# A nanobody against a bacterial SnoaL-like domain protein

Target, a bacterial SnoaL-like domain protein: MSDTSGQTVNRFLNALHAKDVPAALEQVSENAQITVFPMQIRKGPKLVIDTLLTDIVRAFPDVLITVRNVISVGNVAVAEFKLEGTQSADFLGAINQEKHLDLDTAWRFTVEAGAITGIDAYWCQNQLYRRLAIKRQDHVTIV

Starting nanobody, numbered sequentially along the chain: EVQLVESGGGLVQAGGSLRLSCVASGISLARSLHAWYRQPPGNERDWVATIEGPTIDYADSVKGRFTVSRDNAKNTLYLQMNSLEPEDTATYYCWDFRNNIWGQGTLVTVSS

Here is the predicted structure of the unmutated complex.
């Protein structure tokens, strides 16, 4: 049975919704390239998505994934979804203040032979900062 | 204050070796994902290597030539670069996942 790119992506998102990071990662090829644009990470290894998913579940143990749309064309699928939860640990530079997150995001997946070989993740950093009550400051390191 | 400071860049002949350092302050390198990236002149920033705990991944272009290591006592991440080629010429950056910060970079120039 041949899976569409959308079916593979739905298995990935369902696993994340269940907070089953290992099951989500089973959908991802060992040679996958991971880009997380808001973090300025480009063409990183599978470990990037492993760490991101693990950190999402760690910082938001009540995380809720609401899938708004999955658009599939050939070997590419774009999932538009919302992440919600109450922060319980530091997350991506945001000190834990127990704020509620609702973050709209879109992830573009490339799927080959039933496995995810690429993830490009997009979200608005301003939305993240506002929800987690971070003052908008430069994070430039001074030497 | 959280900082990453790269050092060890310079001019080296092809075939030579160079060791880069990334010193962290305000955070511990022991428990987060870190990466080395490089930006060749006129090009976008390319992934070089990642490290988290015992797990280290390398880009295909540097496997066998570059080695990442960490000294937790000095809170320093290293990139040992051997068998350098002119194509390795770039500004090299380190990155910390937990705080999502980058260092300011150290320039490596490999001459023929």
């Amino acid at each position: 049975m041949s899976d569409t790119s959308g079916q593979t992506v739905n298995r990935f998102l369902n696993a994340l919704h269940a907070k089953d990071v290992p099951a989500a990662l089973e959908q991802v090829s060992e040679n996958a390239q991971i880009t997380v644009f808001p973090m300025q990470i480009r063409k990183g290894p599978k470990l990037v998505i492993d760490t991101l998913l693990t950190d999402i579940v760690r910082a938001f143990p009540d995380v809720l994934i609401t899938v708004r749309n999955v658009i599939s064309v050939g070997n590419v699928a774009v999932a538009e979804f919302k992440l919600e939860g109450t922060q319980s640990a530091d997350f991506l530079g945001a000190i834990n203040q127990e704020k509620h997150l609702d973050l709209d995001t879109a992830w573009r997946f490339t799927v080959e032979a039933g496995a995810i070989t690429g993830i490009d993740a997009y979200w608005c950093q301003n939305q993240l900062y506002r929800r987690l009550a971070i003052k908008r400051q430069d994070h430039v390191t001074i030497v | 204050e959280v900082q990453l400071v790269e050092s060890g860049g310079g001019l080296v002949q092809a075939g030579g070796s160079l060791r880069l350092s990334c010193v962290a302050s305000g955070i511990s390198l022991a428990r987060s994902l870190h990466a080395w990236y490089r930006q060749p002149p006129g090009n976008e920033r390319d992934w070089v290597a990642t490290i988290e705990g015992p797990t280290i991944d390398y880009a295909d272009s540097v496997k066998g030539r570059f080695t990442v290591s960490r000294d937790n006592a000095k809170n320093t991440l290293y990139l040992q670069m051997n068998s350098l080629e002119p194509e390795d010429t770039a500004t090299y950056y380190c990155w910390d996942f937990r705080n999502n910060i980058w260092g300011q970079g150290t320039l490596v120039t490999v001459s023929s």

All structures and effects on binding described here were predicted by computation rather than measured.

1. The mutation W95F replaced a CDR3 tryptophan that lay against target M39 and I41. The interface was predicted to be much more stable, and this variant became the reference. Phenylalanine kept both contacts, while binder F97 reached target I41 and binder W102 gained a hydrogen bond to the target's M39 backbone. The smaller ring may have let its neighbours settle more favourably.

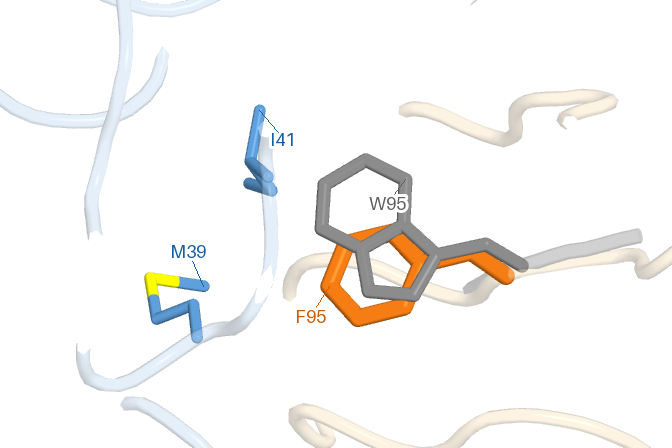
W95F beside target M39 and I41, with the old side chain gray, the new one orange and target residues blue. The close-ups each come from a single predicted structure, whose polar contacts are dashed; only those that persist from model to model count as bonds in the text.

2. L33T and N100S altered a CDR1 leucine touching target L47 and T51, and a CDR3 asparagine that met target M39 and L92 and hydrogen-bonded to Y129. Predicted binding fell sharply. Threonine formed a hydrogen bond with target T51 but lost L47, and serine retained only L92. Both shorter side chains covered less of the target, and either could have been responsible.

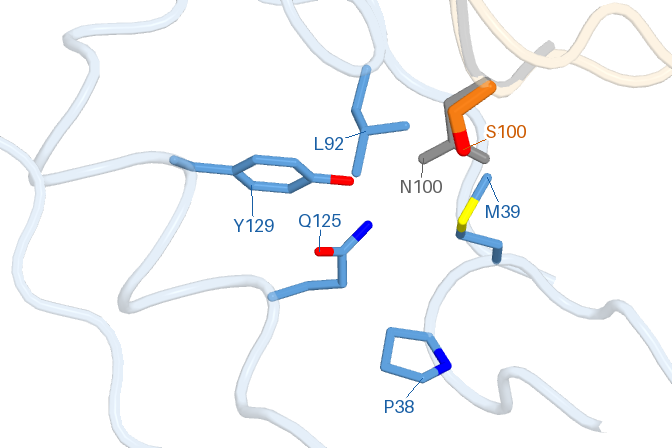
N100S with target P38, M39, L92, Q125 and Y129.

3. L33M and F95Y changed the leucine on target L47 and T51 and the phenylalanine on target M39 and I41. Introduced into the reference, the pair impaired modelled binding. Methionine extended its reach to target V48, whereas tyrosine held I41 alone. A hydroxyl may have been unwelcome in this nonpolar spot, although neither mutation was tested separately.

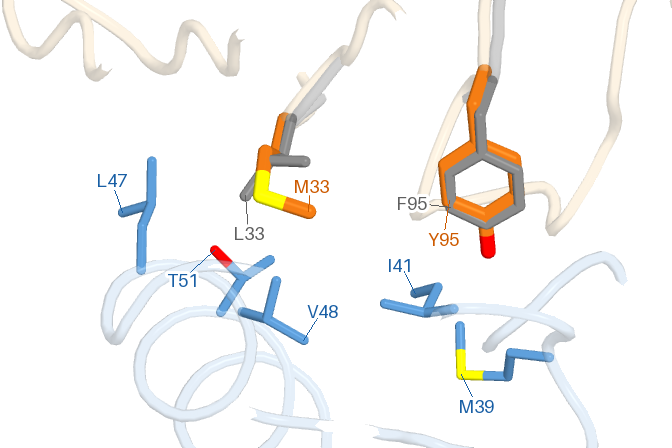
L33M and F95Y with target M39, I41, L47, V48 and T51.

4. L33Y and F95L replaced the same two residues, again at the target's L47/T51 and M39/I41 patches. The expected affinity roughly equalled that of the reference, which was retained. Tyrosine added target V48, while leucine kept I41 and gave up M39. Both may have been tolerated, or a gain at one site may have offset a loss at the other.

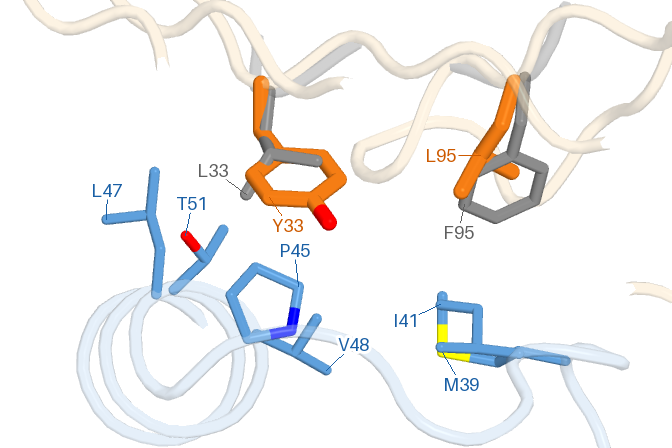
L33Y and F95L with target M39, I41, P45, L47, V48 and T51.

5. D57S changed a CDR2 aspartate resting on target P45. It accompanied R98L, at a CDR3 arginine that formed a salt bridge with target D55, lay against the like-charged R58, and made backbone hydrogen bonds with L92 and G93. The modelled interface was less stable. Serine still touched P45, and leucine preserved the backbone bonds but lost the contacts with D55 and R58. The cost could not be assigned to either mutation.

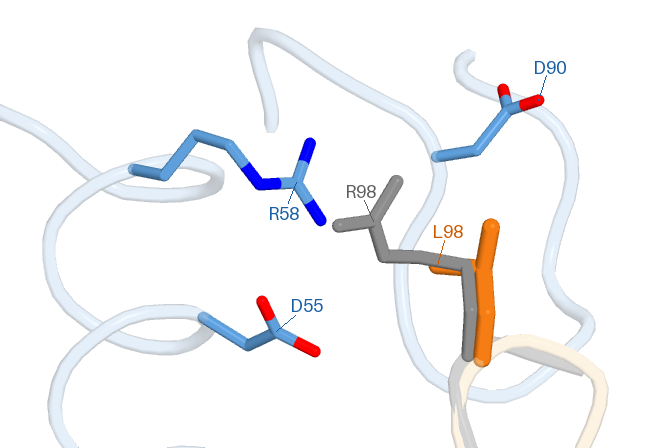
R98L with target D55, R58 and D90.

6. F97H and R98P altered that arginine and the adjacent phenylalanine, which nestled among target M39, I41, T51, L52 and L92. Computed binding dropped steeply, and no reliable bound arrangement emerged. Histidine is more polar than phenylalanine, a likely handicap in this largely hydrophobic site. Proline lacks an amide hydrogen and constrains the chain, so it may have disturbed the backbone pairing.

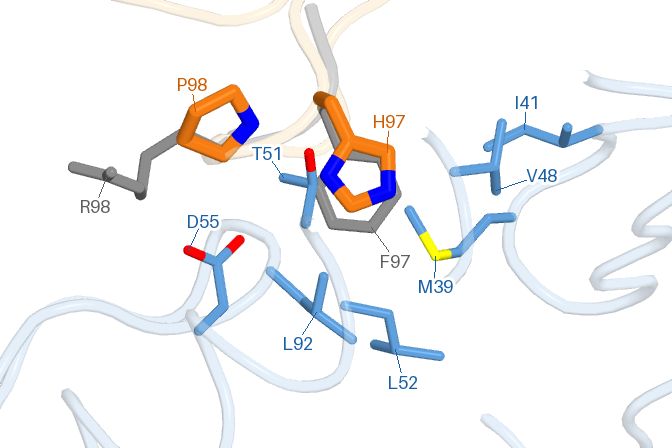
F97H and R98P with target M39, I41, V48, T51, L52, D55 and L92.

7. R98N alone replaced the arginine that engaged target D55 and R58 through its side chain, and L92 and G93 through its backbone. Placed in the reference, it severely weakened predicted binding. Asparagine made a hydrogen bond to D55 in place of the salt bridge and kept the backbone bond to L92, but the one to G93 disappeared. That loss suggested a less favourable seating of the loop.

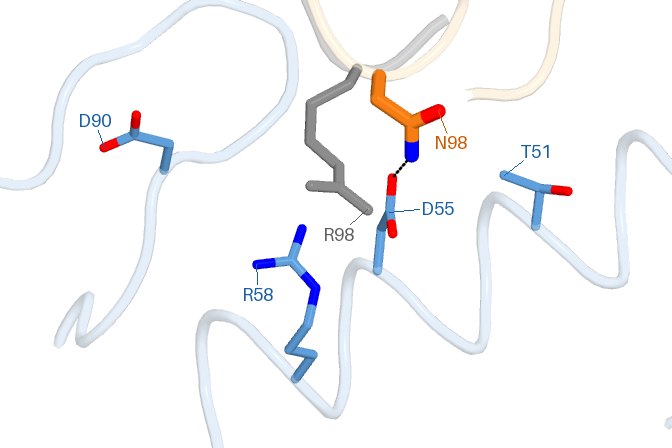
R98N with target T51, D55, R58 and D90.

8. D57T and F97Y changed the aspartate on target P45 and the phenylalanine surrounded by target M39, I41, T51, L52 and L92. The predicted affinity trailed the reference by a wide margin, and the complex could not be modelled with confidence. The added hydroxyl at binder position 97 may have lacked room or a partner, though a contribution from D57T could not be excluded.

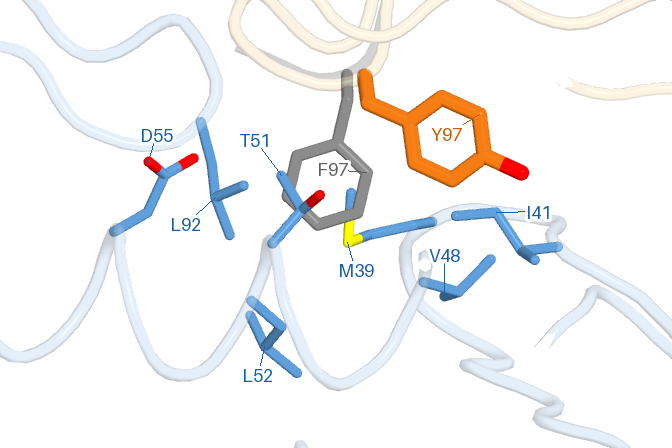
F97Y with target M39, I41, V48, T51, L52, D55 and L92.

9. E52H replaced a CDR2 glutamate hydrogen-bonded to target T51, and R98W replaced the arginine beside target D55 and R58. The interface was computed to be far less stable. With no dependable binding geometry, the cause remained uncertain. A bulky indole may have fitted poorly between the charged residues, or histidine may have been a poor partner for T51.

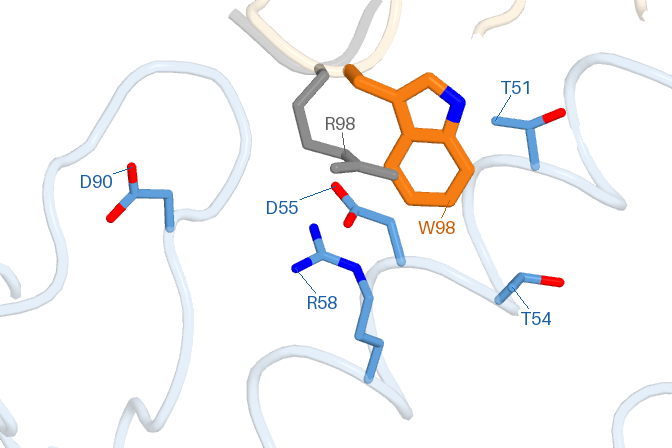
R98W with target T51, T54, D55, R58 and D90.

10. F95E and N100F changed the phenylalanine on target M39 and I41 and the asparagine near target M39, L92 and Y129. Expected binding went down markedly, and the nanobody could not be placed reliably. Burying a carboxylate against nonpolar side chains is generally costly, and a phenyl ring at binder position 100 may also have crowded the interface.

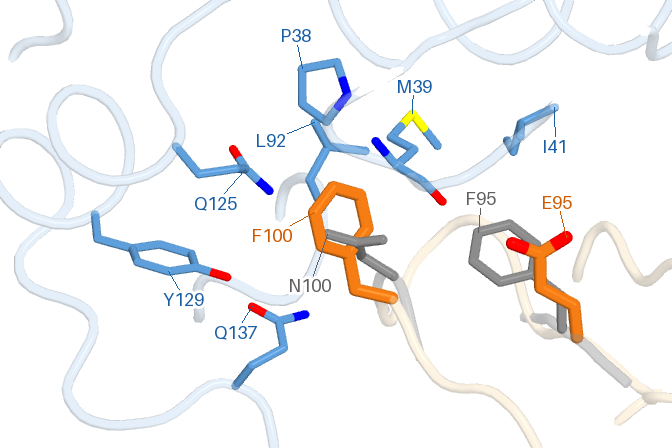
F95E and N100F with target P38, M39, I41, L92, Q125, Y129 and Q137.

11. S28T and L33H altered two CDR1 residues, a serine without persistent target contact and the leucine on target L47 and T51. Together they boosted predicted binding, and the variant became the reference. Histidine lay against target L47, V48 and T51 and hydrogen-bonded to T51, while binder T28 remained uninvolved. Binder Y37 lost its bond to the target's R42 backbone. A ring offering both surface contact and a polar bond plausibly suited this mixed patch, although L33H was not isolated.

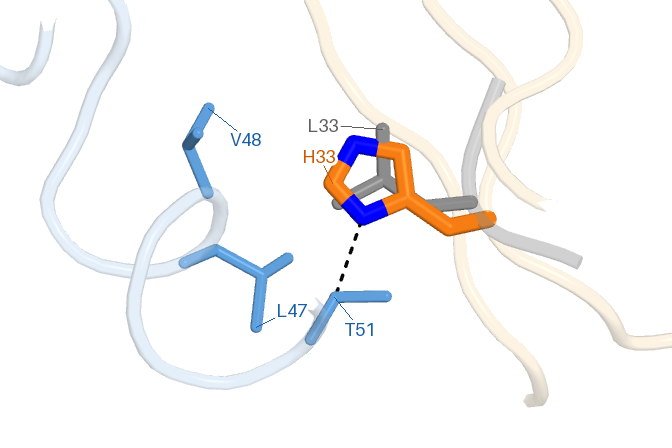
L33H with target L47, V48 and T51.

12. F95W and I101W restored tryptophan at a position now touching only target I41, and enlarged a CDR3 isoleucine with no lasting target contact. The modelled affinity fell far below that of the new reference, and no trustworthy complex was obtained. The reversal was consistent with the earlier preference for phenylalanine, and the second indole may have added strain.

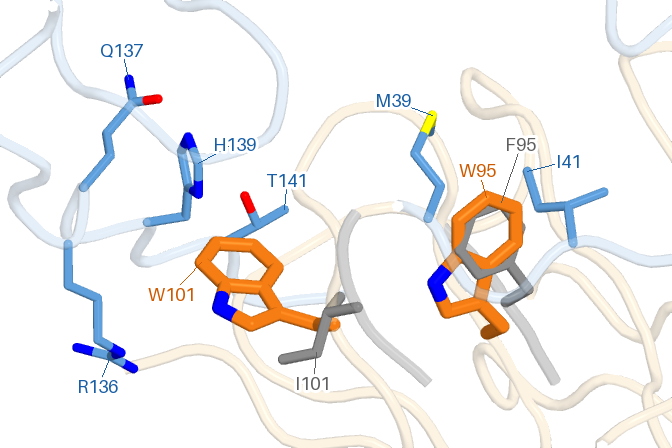
F95W and I101W with target M39, I41, R136, Q137, H139 and T141.

13. H34Q changed a CDR1 histidine that made no regular contact with the target. The predicted interface was less stable. Glutamine made no such contact either, but binder H33 lost target V48, and binder E52 lost its hydrogen bond to target T51. Binder H34 therefore seemed to act indirectly, perhaps by positioning the residues that did touch.

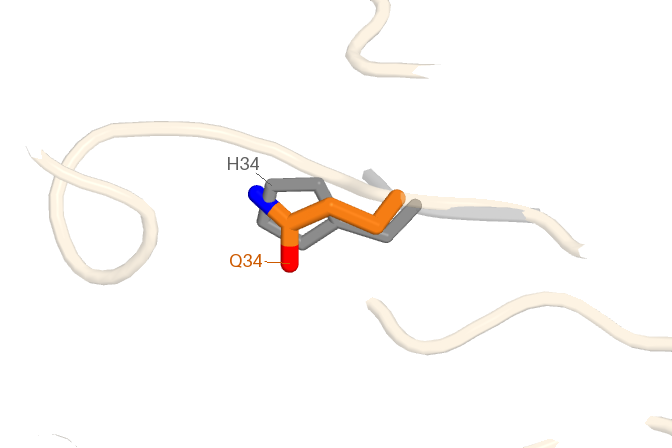
Close-up of H34Q, with no target residue near enough to be drawn.

14. F97D alone replaced the ring lodged among target M39, I41, T51, L52 and L92. Computed binding declined drastically, leaving no credible bound structure. Aspartate removed a large nonpolar surface and would have put a negative charge in a hydrophobic site near target D55. This single mutation gave the clearest evidence that the design depended on binder F97.

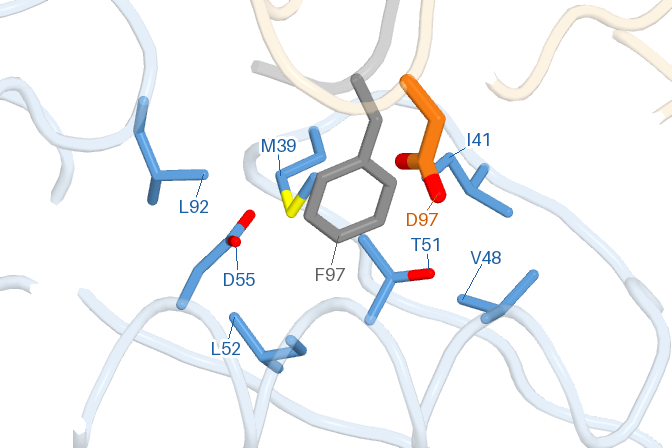
F97D with target M39, I41, V48, T51, L52, D55 and L92.

15. N100R and I101Y changed the asparagine touching target M39 and L92 and the neighbouring isoleucine, which had no stable contact. Swapped into the reference, they greatly impaired predicted binding, and the placement of the nanobody became uncertain. Both side chains were larger, so crowding around CDR3 was a possible cause, as was the new charge beside nonpolar residues.

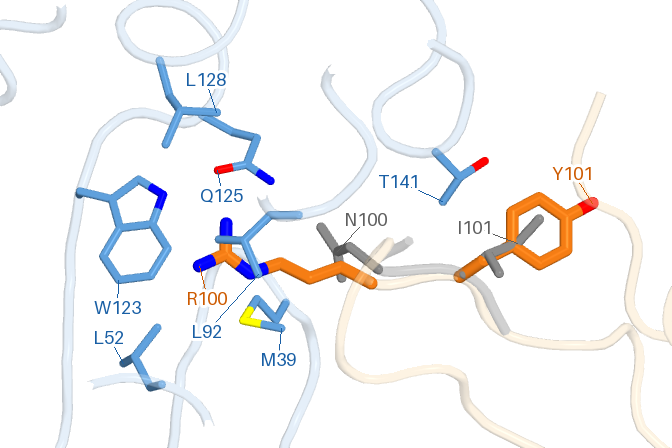
N100R and I101Y laid onto the reference's pose, with target M39, L52, L92, W123, Q125, L128 and T141.

16. E52K and T55I altered CDR2 at the glutamate hydrogen-bonded to target T51 and at a threonine that did not consistently reach the target. The expected affinity exceeded that of the reference, and both mutations were carried forward. Lysine kept a hydrogen bond to T51, lay along target L47 and formed a salt bridge with target D50, while isoleucine only grazed L47. Reversing the charge near an acidic residue was the likelier source of the gain, though the mutations were not separated.

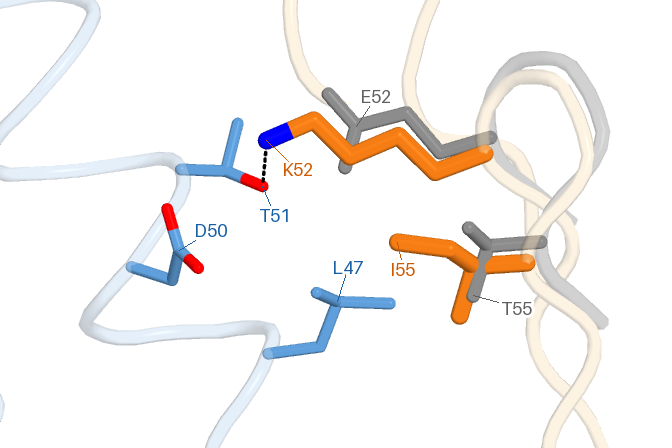
E52K and T55I with target L47, D50 and T51.

17. R98A truncated the arginine that paired with target D55, lay close to R58 and bonded to the L92 and G93 backbone. The interface was predicted to be about as stable as before, and the reference was kept. Alanine retained only the two backbone bonds. The salt bridge thus appeared dispensable, perhaps because repulsion from R58 had offset it. Its loss alone was therefore unlikely to explain the earlier leucine and asparagine results.

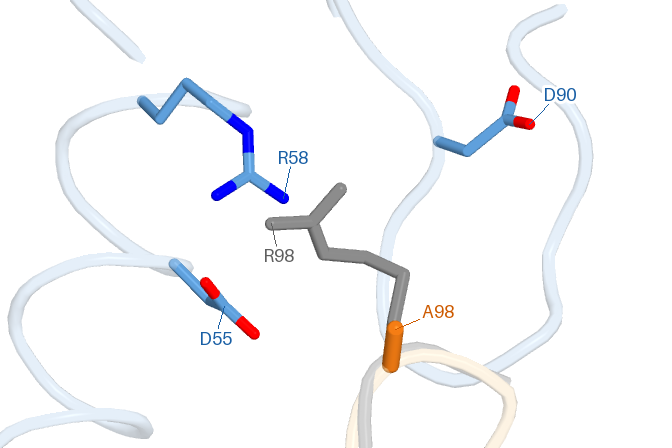
R98A with target D55, R58 and D90.

The best design was variant 16, which carried S28T, L33H, E52K, T55I and W95F. It was predicted to bind far better than the starting nanobody, with a confidently modelled interface.

Final nanobody: EVQLVESGGGLVQAGGSLRLSCVASGITLARSHHAWYRQPPGNERDWVATIKGPIIDYADSVKGRFTVSRDNAKNTLYLQMNSLEPEDTATYYCFDFRNNIWGQGTLVTVSS

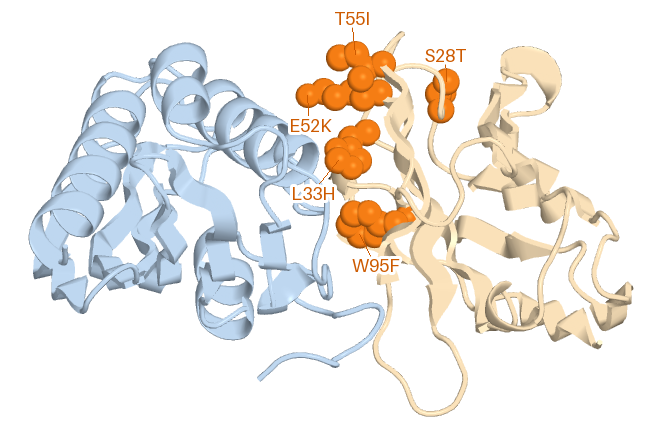
The final complex, with the target pale blue, the binder pale orange and side chains differing from the start shown as orange spheres.

The predictions favoured a hydrophobic core in CDR3. Binder F97 occupied the site formed by target M39, I41, V48, T51, L52 and L92, and every variant with a more polar residue there fared much worse. Against target I41, binder position 95 did better with phenylalanine than tryptophan, and leucine appeared tolerable in one pairing. Framework residues completed the surface, with binder Y37 and W102 on target I41 and binder W47 on target G44 and P45.

Along the target helix bearing L47, V48, D50 and T51, the favoured side chains combined surface contact with polar bonding: histidine at binder position 33 and lysine at 52, apparently supported by binder H34. At position 98, backbone bonds to target L92 and G93 seemed to matter more than the salt bridge, with arginine or alanine acceptable and asparagine disfavoured. The predictions also argued for keeping binder N100 and against acidic residues at 95 or 97, proline or tryptophan at 98, and bulkier residues at 100 or 101, although most of these cautions rested on paired mutations.